Target, nucleoside 2-deoxyribosyltransferase from Candidatus Dojkabacteria: MKIYFAHSTAFDYQEEYYNPIHSASWSKDFELVFPHEHNAGLYDSQGEMRSFDLVVAEVSYPSTGLGIELGWANSIGIPILCIYKKRH

Starting antibody Fv: VH: QVQLQQSGAELVKPGASVKLSCKASGYTFTDNLMYWVKQRPGQGLEWIGEIRPMDGKTNFNEKFKSKATLTVDKSSSTAYMQLSSLTSEDSAVYYCTRISDGDYWGQGTLVTVSA VL: DIQMTQSPASLSVSVGETVTITCRASENIIKSLAWYQQKQGKSPQLLVYAASNLADGVPSRFSGSGSGTQYSLKINSLQSEDFGSYYCQHAYRKPKTFGGGTKLEIK

Modelled complex:
Amino acid sequence: MKIYFAHSTAFDYQEEYYNPIHSASWSKDFELVFPHEHNAGLYDSQGEMRSFDLVVAEVSYPSTGLGIELGWANSIGIPILCIYKKRH
Amino acid sequence: QVQLQQSGAELVKPGASVKLSCKASGYTFTDNLMYWVKQRPGQGLEWIGEIRPMDGKTNFNEKFKSKATLTVDKSSSTAYMQLSSLTSEDSAVYYCTRISDGDYWGQGTLVTVSA
Amino acid sequence: DIQMTQSPASLSVSVGETVTITCRASENIIKSLAWYQQKQGKSPQLLVYAASNLADGVPSRFSGSGSGTQYSLKINSLQSEDFGSYYCQHAYRKPKTFGGGTKLEIK
């Protein structure tokens, strides 16, 4: 099972999103795709979207790029799981 | 073209404060965190802290928490760093840098603290 | 805080040689490590991200490797434009500390 982790770049996604996923005991059971590991160039999510079995999207922060990726996933029928951080 | 344009060199006296600016262009200012980095002559790079332009939230290296104050002005796409209670140890080049979607650094601002 | 121990501090080598620079993290940083090159009078520039991925436009003679706490930057067939300082940095958690740097001098 290949999982793509979609998110905006407007927050510290390495510490707040990637690190907890890497530390979870279940994460070793899946192939995990992280598009923006530390100062990364753009990942070609459009070209790779058909290869994913699930998109997990962190939706707490506004992003046009995130919306476009979710549109691509939806149009080809890839399941999307949205998660968010409660802030107050 | 992503650019981070930093303010000019500063010559200041011990005990004073200075406010450095970093003007961003070529991207949506709120899409990325902004880091600040210190480099003293003959020493390496030190991570000072970061600011999230969307809401101004900051995180600091503990070493700099009482020295540096980070702010942003979203209307001008400008990040600021104020350094307080300056000493000779604060004489350095200071960089702003944007993470994600490539690697972009300001040109650096030289701060010289001289009695 | 995660300590980054970088070695060597300086290195004098000839064009055409192969060099290796290392960084050791005080904790597992799960490949959340970047390498930067800084030429005298210039801002740092990203060479490698996520331990082993070359940044856009970086020559293939550069390569990064490592996992856990041990990481390396290798420069094959050194060119005259490669002299300068090199830094590792982790981005695993705050503070995102740098290694002490390596000054690469062309002999």
């Amino acid at each position: 099972m290949k999982i793509y982790f979609a998110h905006s770049t407007a927050f510290d996604y390495q510490e707040e999103y990637y690190n907890p996923i890497h530390s979870a005991s279940w994460s070793k059971d899946f192939e995990l795709v992280f598009p923006h590991e530390h100062n990364a160039g753009l990942y070609d999510s459009q070209g790779e979207m058909r290869s994913f079995d699930l998109v997990v999207a962190e939706v707490s922060y506004p992003s046009t790029g995130l919306g476009i990726e979710l549109g691509w996933a939806n149009s080809i029928g890839i399941p999307i799981l949205c998660i968010y951080k409660k802030r107050h | 073209q992503v650019q981070l344009q930093q303010s000019g060199a500063e010559l200041v006296k011990p005990g004073a404060s200075v406010k450095l600016s970093c003007k961003a262009s070529g991207y949506t200012f709120t899409d990325n965190l902004m880091y600040w980095v210190k480099q003293r002559p003959g020493q390496g790079l030190e991570w000072i802290g970061e600011i999230r332009p969307m809401d101004g939230k900051t995180n600091f290296n503990e070493k700099f928490k009482s020295k540096a104050t980070l702010t942003v002005d979203k209307s001008s796409s400008t990040a600021y760093m104020q350094l307080s209670s300056l000493t000779s140890e604060d004489s350095a080049v200071y960089y702003c840098t944007r993470i994600s979607d490539g690697d972009y650094w300001g040109q650096g601002t030289l701060v010289t603290v001289s009695a | 805080d995660i300590q980054m121990t970088q070695s060597p501090a300086s290195l004098s080598v000839s064009v055409g040689e192969t060099v290796t620079i290392t960084c050791r993290a005080s904790e597992n940083i799960i490949k959340s490590l970047a390498w930067y090159q800084q030429k005298q009078g210039k801002s740092p520039q990203l060479l490698v991200y996520a331990a082993s991925n070359l940044a856009d436009g970086v020559p293939s003679r550069f390569s990064g490797s490592g996992s856990g706490t041990q990481y390396s930057l290798k420069i094959n067939s050194l060119q005259s434009e490669d002299f300068g300082s090199y830094y590792c940095q982790h981005a695993y958690r705050k503070p995102k500390t740098f290694g002490g740097g390596t000054k690469l001098e062309i002999k």

The site combines an acidic stretch of the target (D12 and the helical E15 and E16) with loops around T9, H36 and Y61. Initially, the antibody's heavy chain (HC) covers T9 to Y13 and Y61, while its light chain (LC) pairs lysines with D12 and E15. Binder residues always carry HC or LC, and unprefixed residues are the target's. Numbering is sequential along each chain. All structures and outcomes here are computed, and none has been confirmed by experiment. Each round mutates the template, the best design so far.

## Round 1: CDR-H1 and LC framework

HC D31E + LC Y49L comes out about level in the prediction, so the starting design remains the template. HC E31 keeps the backbone hydrogen bonds to T9 and A10, and its extra length reaches S63 and the T64 backbone. LC L49 loses the tyrosine's packing against H38 and A40, although nearby residues pick up E37. Gains and losses may cancel.

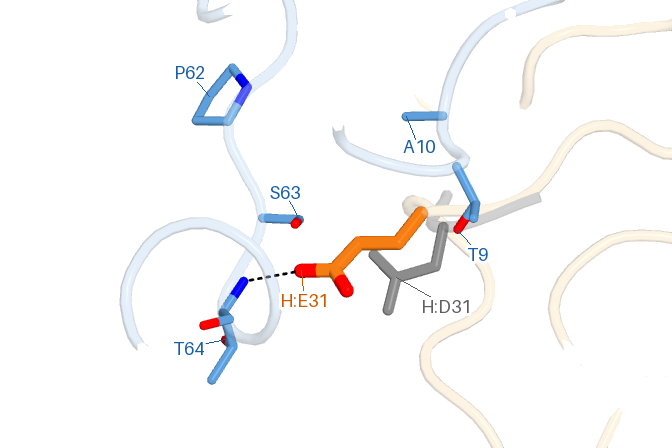
HC D31E near T9, A10, S63 and T64, with the old side chain gray, the new one orange and target residues blue. Dashes in these pictures mark polar contacts in a single prediction; a bond that most other predictions lack is treated as absent in the text.

## Round 2: CDR-H2 and CDR-H3

HC M54Q + HC D101E is a better predicted binder and becomes the template. Where methionine lay against Y61 and P62, HC Q54 contacts A10 and hydrogen-bonds to the P62 backbone, which a methionine side chain cannot readily do. The longer acid at HC 101 shifts from L42 to T9. Either mutation could be responsible.

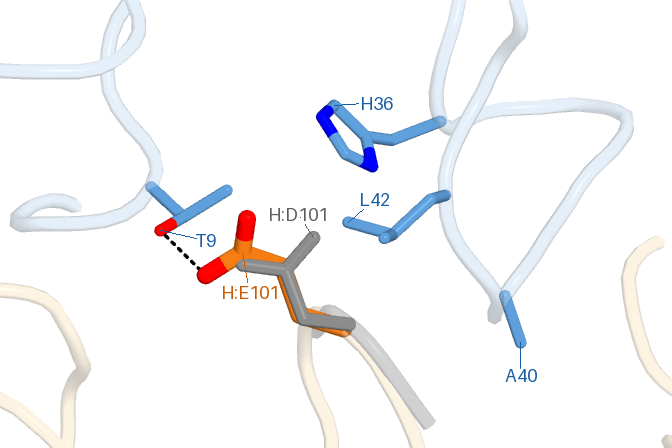
HC D101E with T9, H36, A40 and L42.

## Round 3: CDR-H3

On its own, HC S100D outperforms the template in silico and is carried forward. Aspartate sits against T9 and Y13 as serine did, though here without the hydrogen bond to Y13, and HC N32 gains a hydrogen bond to T9. The benefit may be indirect, perhaps through the way the neighboring loops settle around T9.

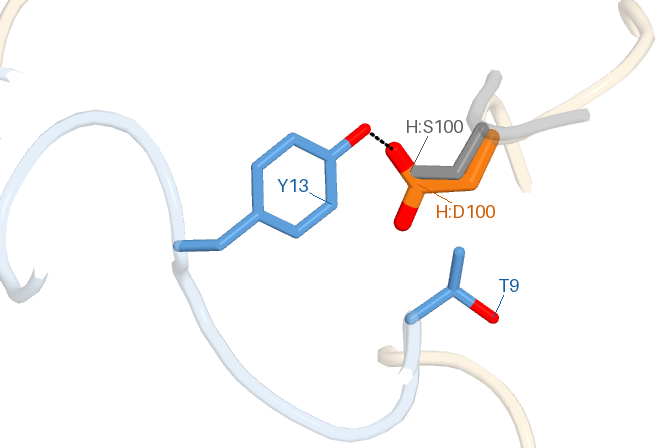
HC S100D beside T9 and Y13.

## Round 4: HC 54 and HC 100

With HC Q54M + HC D100T, the design comes out behind in the prediction, and both mutations are dropped. Methionine gives up the bond to the P62 backbone and the packing against A10 and Y61. Threonine still meets T9 and Y13 but lacks the charge. Either the amide or the carboxylate may be missed.

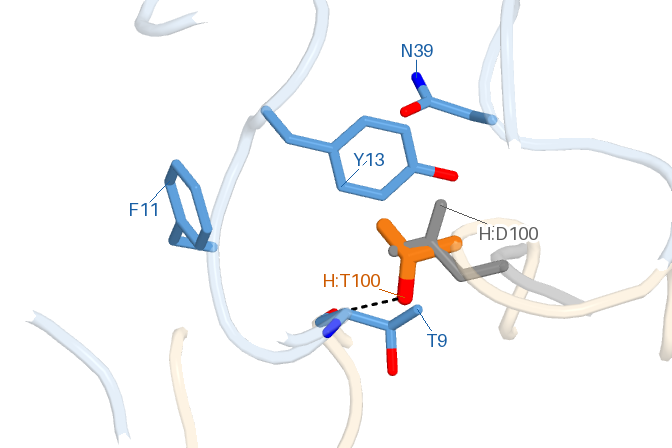
HC D100T among T9, F11, Y13 and N39.

## Round 5: CDR-H3 and CDR-L3

HC E101R + LC R93P underperforms by a wide margin in silico, leaving the template unchanged. The original residues contact T9 and E15, respectively, but the variant cannot be placed reliably on the target, so its contacts offer no explanation. A charge reversal and a backbone-restricting proline are both plausible disruptions.

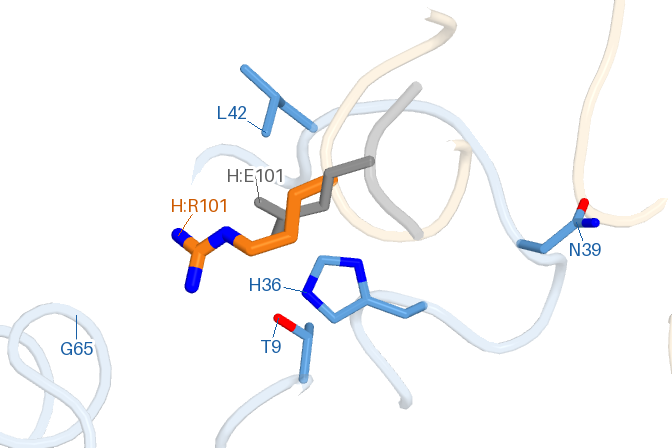
HC E101R with T9, H36, N39 and L42.

## Round 6: CDR-H1 and CDR-L3

HC T30L + HC N32F + LC Y92Q + LC K94N gives a poorer predicted binder and is set aside. LC K94 forms salt bridges with D12, E15 and E16, whereas asparagine manages only hydrogen bonds to D12 and, through its backbone, E15. LC R93 also loses E15. Removing a positive charge from this acidic patch is a likely cost, even though HC R52 now pairs with E16.

The other changes look milder: HC 30 stays peripheral, HC F32 trades a hydrogen bond to T9 for packing, and LC Q92 still engages N19.

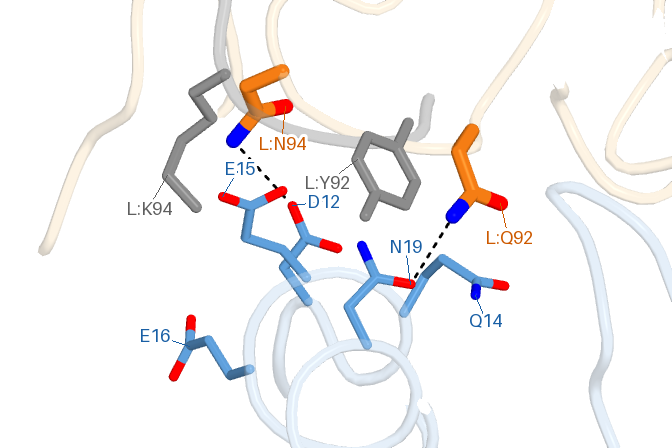
LC K94N + LC Y92Q facing D12, E15, E16 and N19.

## Round 7: HC 32 and LC 49

HC N32F + LC Y49Q comes out ahead in the prediction and is adopted. The phenyl ring again rests against T9 in place of a hydrogen bond, and threonine's methyl group offers it a suitable nonpolar surface. LC Q49 only grazes N39 and A40, where tyrosine packed. The credit cannot be divided, but the result suggests that HC N32F alone does not account for round 6.

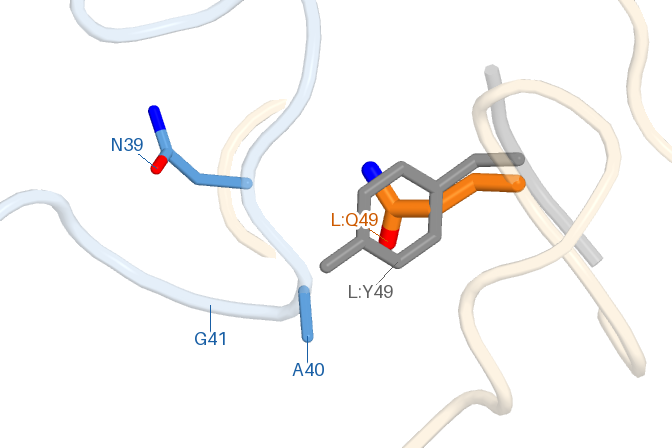
LC Y49Q beside N39, A40 and G41.

## Round 8: LC 93

LC R93N performs about the same in silico and is not kept. Asparagine lies against E15 just as arginine does, while HC R52 loses a contact with A10. The arginine at LC 93 makes no salt bridge, which may be why its charge seems dispensable.

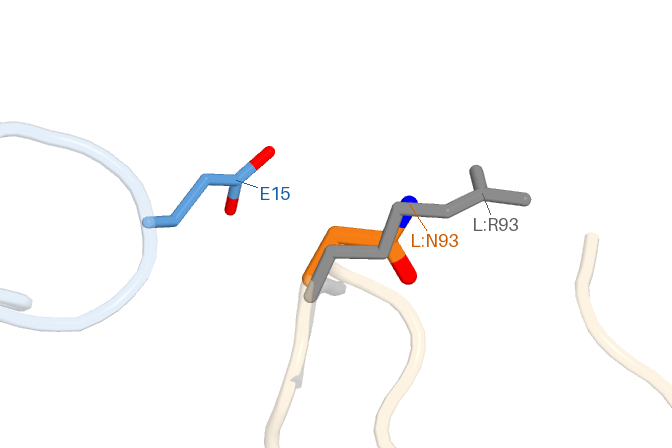
LC R93N next to E15.

## Round 9: CDR-H3, CDR-L1 and CDR-L3

HC G102K + LC I30V + LC S32T + LC A91Y outperforms the template in silico and replaces it. With its added methyl group, LC T32 packs against Q14, which serine only brushed. LC Y91 remains marginal at Q14, LC V30 loses the isoleucine's faint contacts, and HC 102 has no steady partner before or after. Meanwhile HC E101 leaves L42 and gains H36. Closer packing or reshaped loops could explain the gain, but no mutation is tested alone.

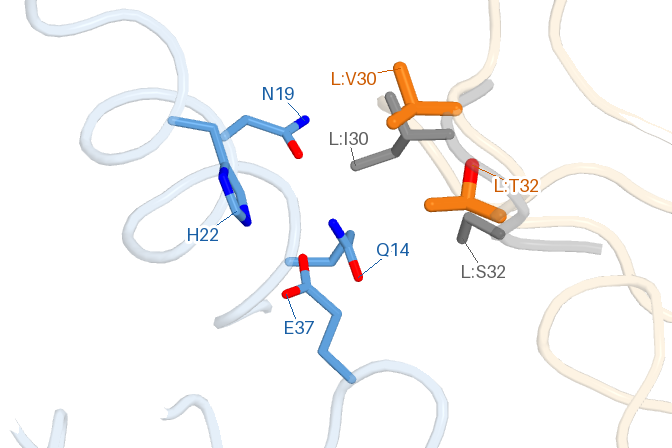
LC I30V + LC S32T with Q14, N19, H22 and E37.

## Round 10: Four CDRs

HC D31K + HC D100S + LC A50H + LC R93L is a much poorer predicted binder, and the template stands. HC D100 by now hydrogen-bonds to Y13 as well as packing against it and T9, and serine hardly reaches either. HC R52 and HC Q54 also lose packing. HC K31 retains its backbone bonds, LC L93 still meets E15, and LC H50 adds a contact with E37. The loosened HC contacts seem the likeliest cause.

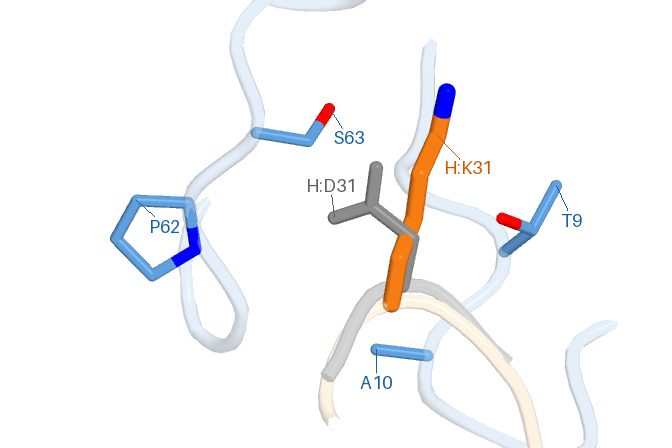
HC D31K near T9, A10, P62 and S63.

## Round 11: CDR-H2

The pair HC E50Y + HC D55F comes out far behind in the prediction and is discarded. Tyrosine packs against D12 and removes a close approach between two acids, which looks attractive in isolation. However, HC Q54 loses its hold on A10, Y61 and the P62 backbone, and HC F55 only skims Y61, as aspartate did. The two bulky rings may displace CDR-H2.

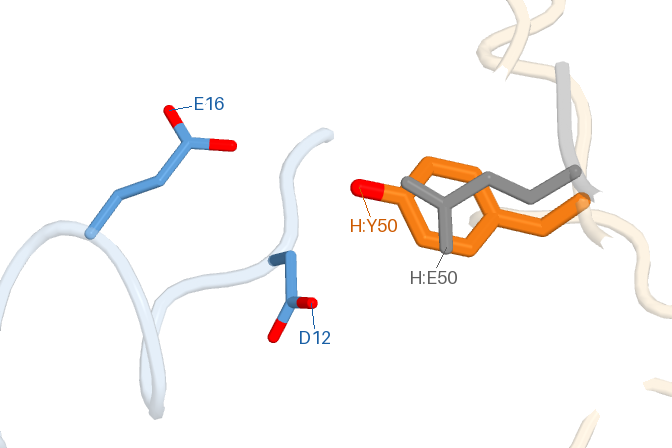
HC E50Y with D12 and E16.

## Round 12: Two positions on each chain

HC F32W + HC E50Y + LC N53Y + LC K96Q heavily underperforms in silico, so none is retained. LC Q96 forfeits the salt bridge to D12, LC K94 loses E16, and HC D100 comes away from T9 and Y13. The new aromatics all find partners: HC W32 stays on T9, HC Y50 meets D12, and LC Y53 spreads across H38 to A40. That packing apparently cannot make up for the losses.

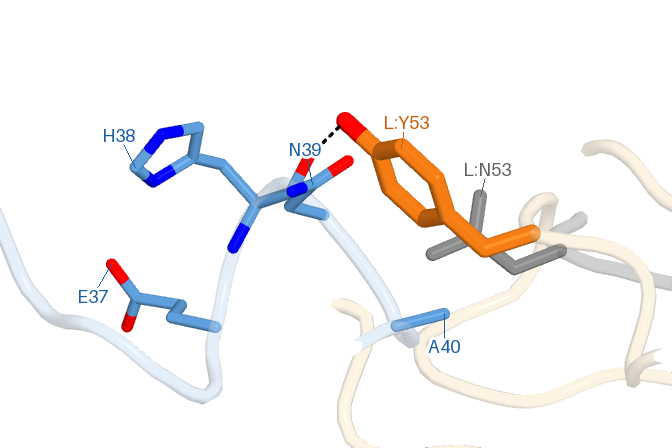
LC N53Y along E37, H38, N39 and A40.

## Round 13: CDR-L3

LC Y91F + LC K94E yields a far poorer predicted binder and is rejected. No dependable bound arrangement emerges, so only the template's contacts offer a clue. There, LC Y91 scarcely meets Q14, while LC K94 pairs with D12, E15 and E16. A glutamate among those acids would be expected to turn attraction into repulsion.

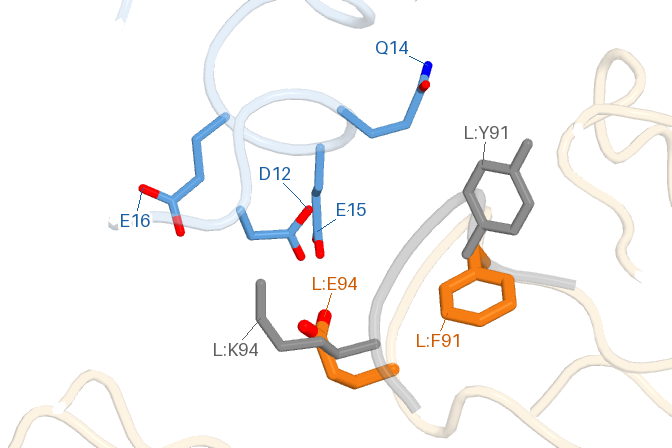
LC K94E + LC Y91F laid onto the template's pose, with D12, Q14, E15 and E16.

## Round 14: CDR-H2, CDR-H3 and CDR-L3

HC Q54E + HC D100S + HC E101D + LC K96Y falls far behind in the prediction, and the template is again kept. HC E54 loses steady contact, plausibly because a carboxylate cannot donate a hydrogen bond to the P62 backbone. HC S100 withdraws from T9 and Y13, and the shorter HC D101 touches H36 without bonding to it. LC Y96 replaces the D12 salt bridge with hydrogen bonds to D12 and E15. Any of these may contribute.

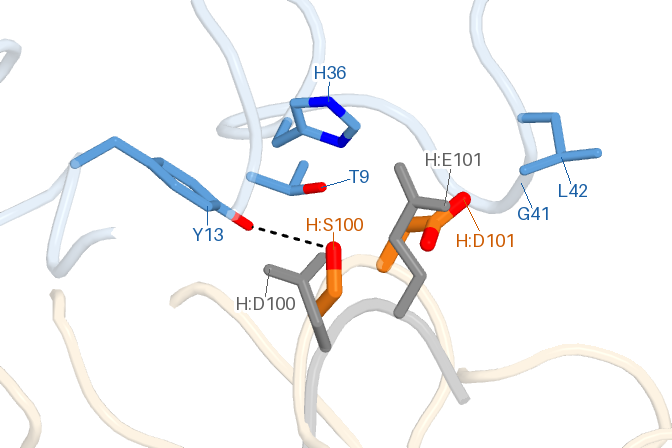
HC E101D + HC D100S with T9, Y13, H36 and L42.

## Round 15: HC 32

The single mutation HC F32L underperforms in silico and is not adopted. Leucine only brushes T9 and A10, and HC D100 also loses its packing against T9 and Y13. Hydrophobicity alone seems insufficient, as the flat ring may both cover T9 and support CDR-H3.

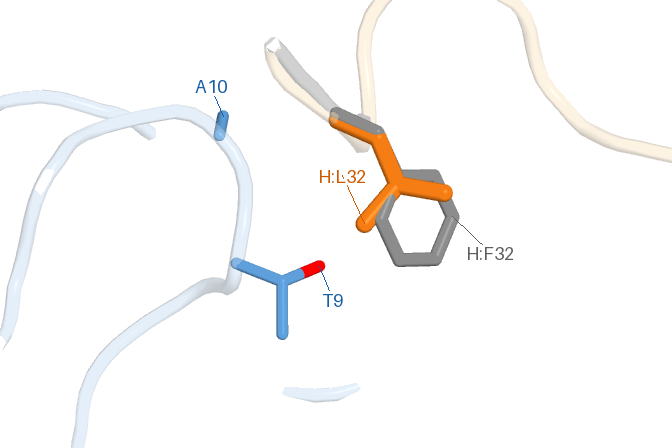
HC F32L beside T9 and A10.

## The resulting design

The best design is the template from round 9, a far better predicted binder than the start, with a confidently modelled interface. It carries HC N32F + HC M54Q + HC S100D + HC D101E + HC G102K + LC I30V + LC S32T + LC Y49Q + LC A91Y.

Final sequence: VH: QVQLQQSGAELVKPGASVKLSCKASGYTFTDFLMYWVKQRPGQGLEWIGEIRPQDGKTNFNEKFKSKATLTVDKSSSTAYMQLSSLTSEDSAVYYCTRIDEKDYWGQGTLVTVSA VL: DIQMTQSPASLSVSVGETVTITCRASENIVKTLAWYQQKQGKSPQLLVQAASNLADGVPSRFSGSGSGTQYSLKINSLQSEDFGSYYCQHYYRKPKTFGGGTKLEIK

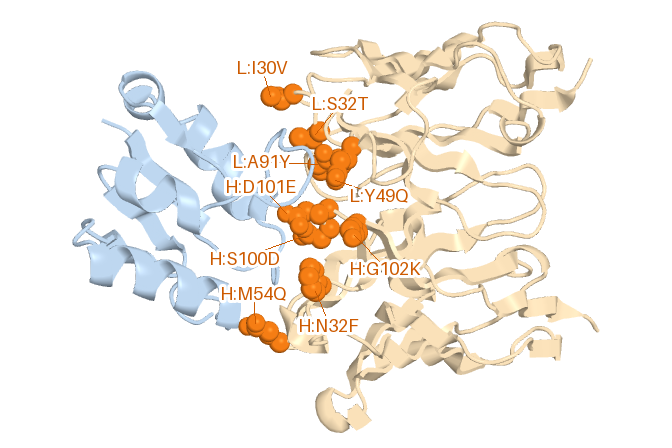
The final complex, with the target pale blue, the binder pale orange and side chains that differ from the start as orange spheres.

## What this target wants

Around T9 and Y13, the predictions favor aspartate over serine at HC 100 and phenylalanine over leucine at HC 32, the two preferences backed by single mutations. Combined mutations point to a hydrogen-bond donor such as glutamine at HC 54 for the P62 backbone, glutamate at HC 101 to reach H36, and possibly threonine at LC 32 against Q14. They also favor lysines at LC 94 and LC 96 opposite the acidic patch, whereas LC 93 tolerates a neutral asparagine.

HC 31 and LC 92 hydrogen-bond through their backbones, and those bonds survive substitution. HC L33 and HC R52 cover F11 but are never varied.

The predictions argue against removing or reversing the lysine charges, putting an acid at HC 54, crowding CDR-H2 with aromatics, or combining arginine at HC 101 with proline at LC 93, although each warning rests on mutations made together. Added contacts bring no predicted benefit in the variants that loosen the hold on T9 and Y13, the P62 backbone or the acidic patch.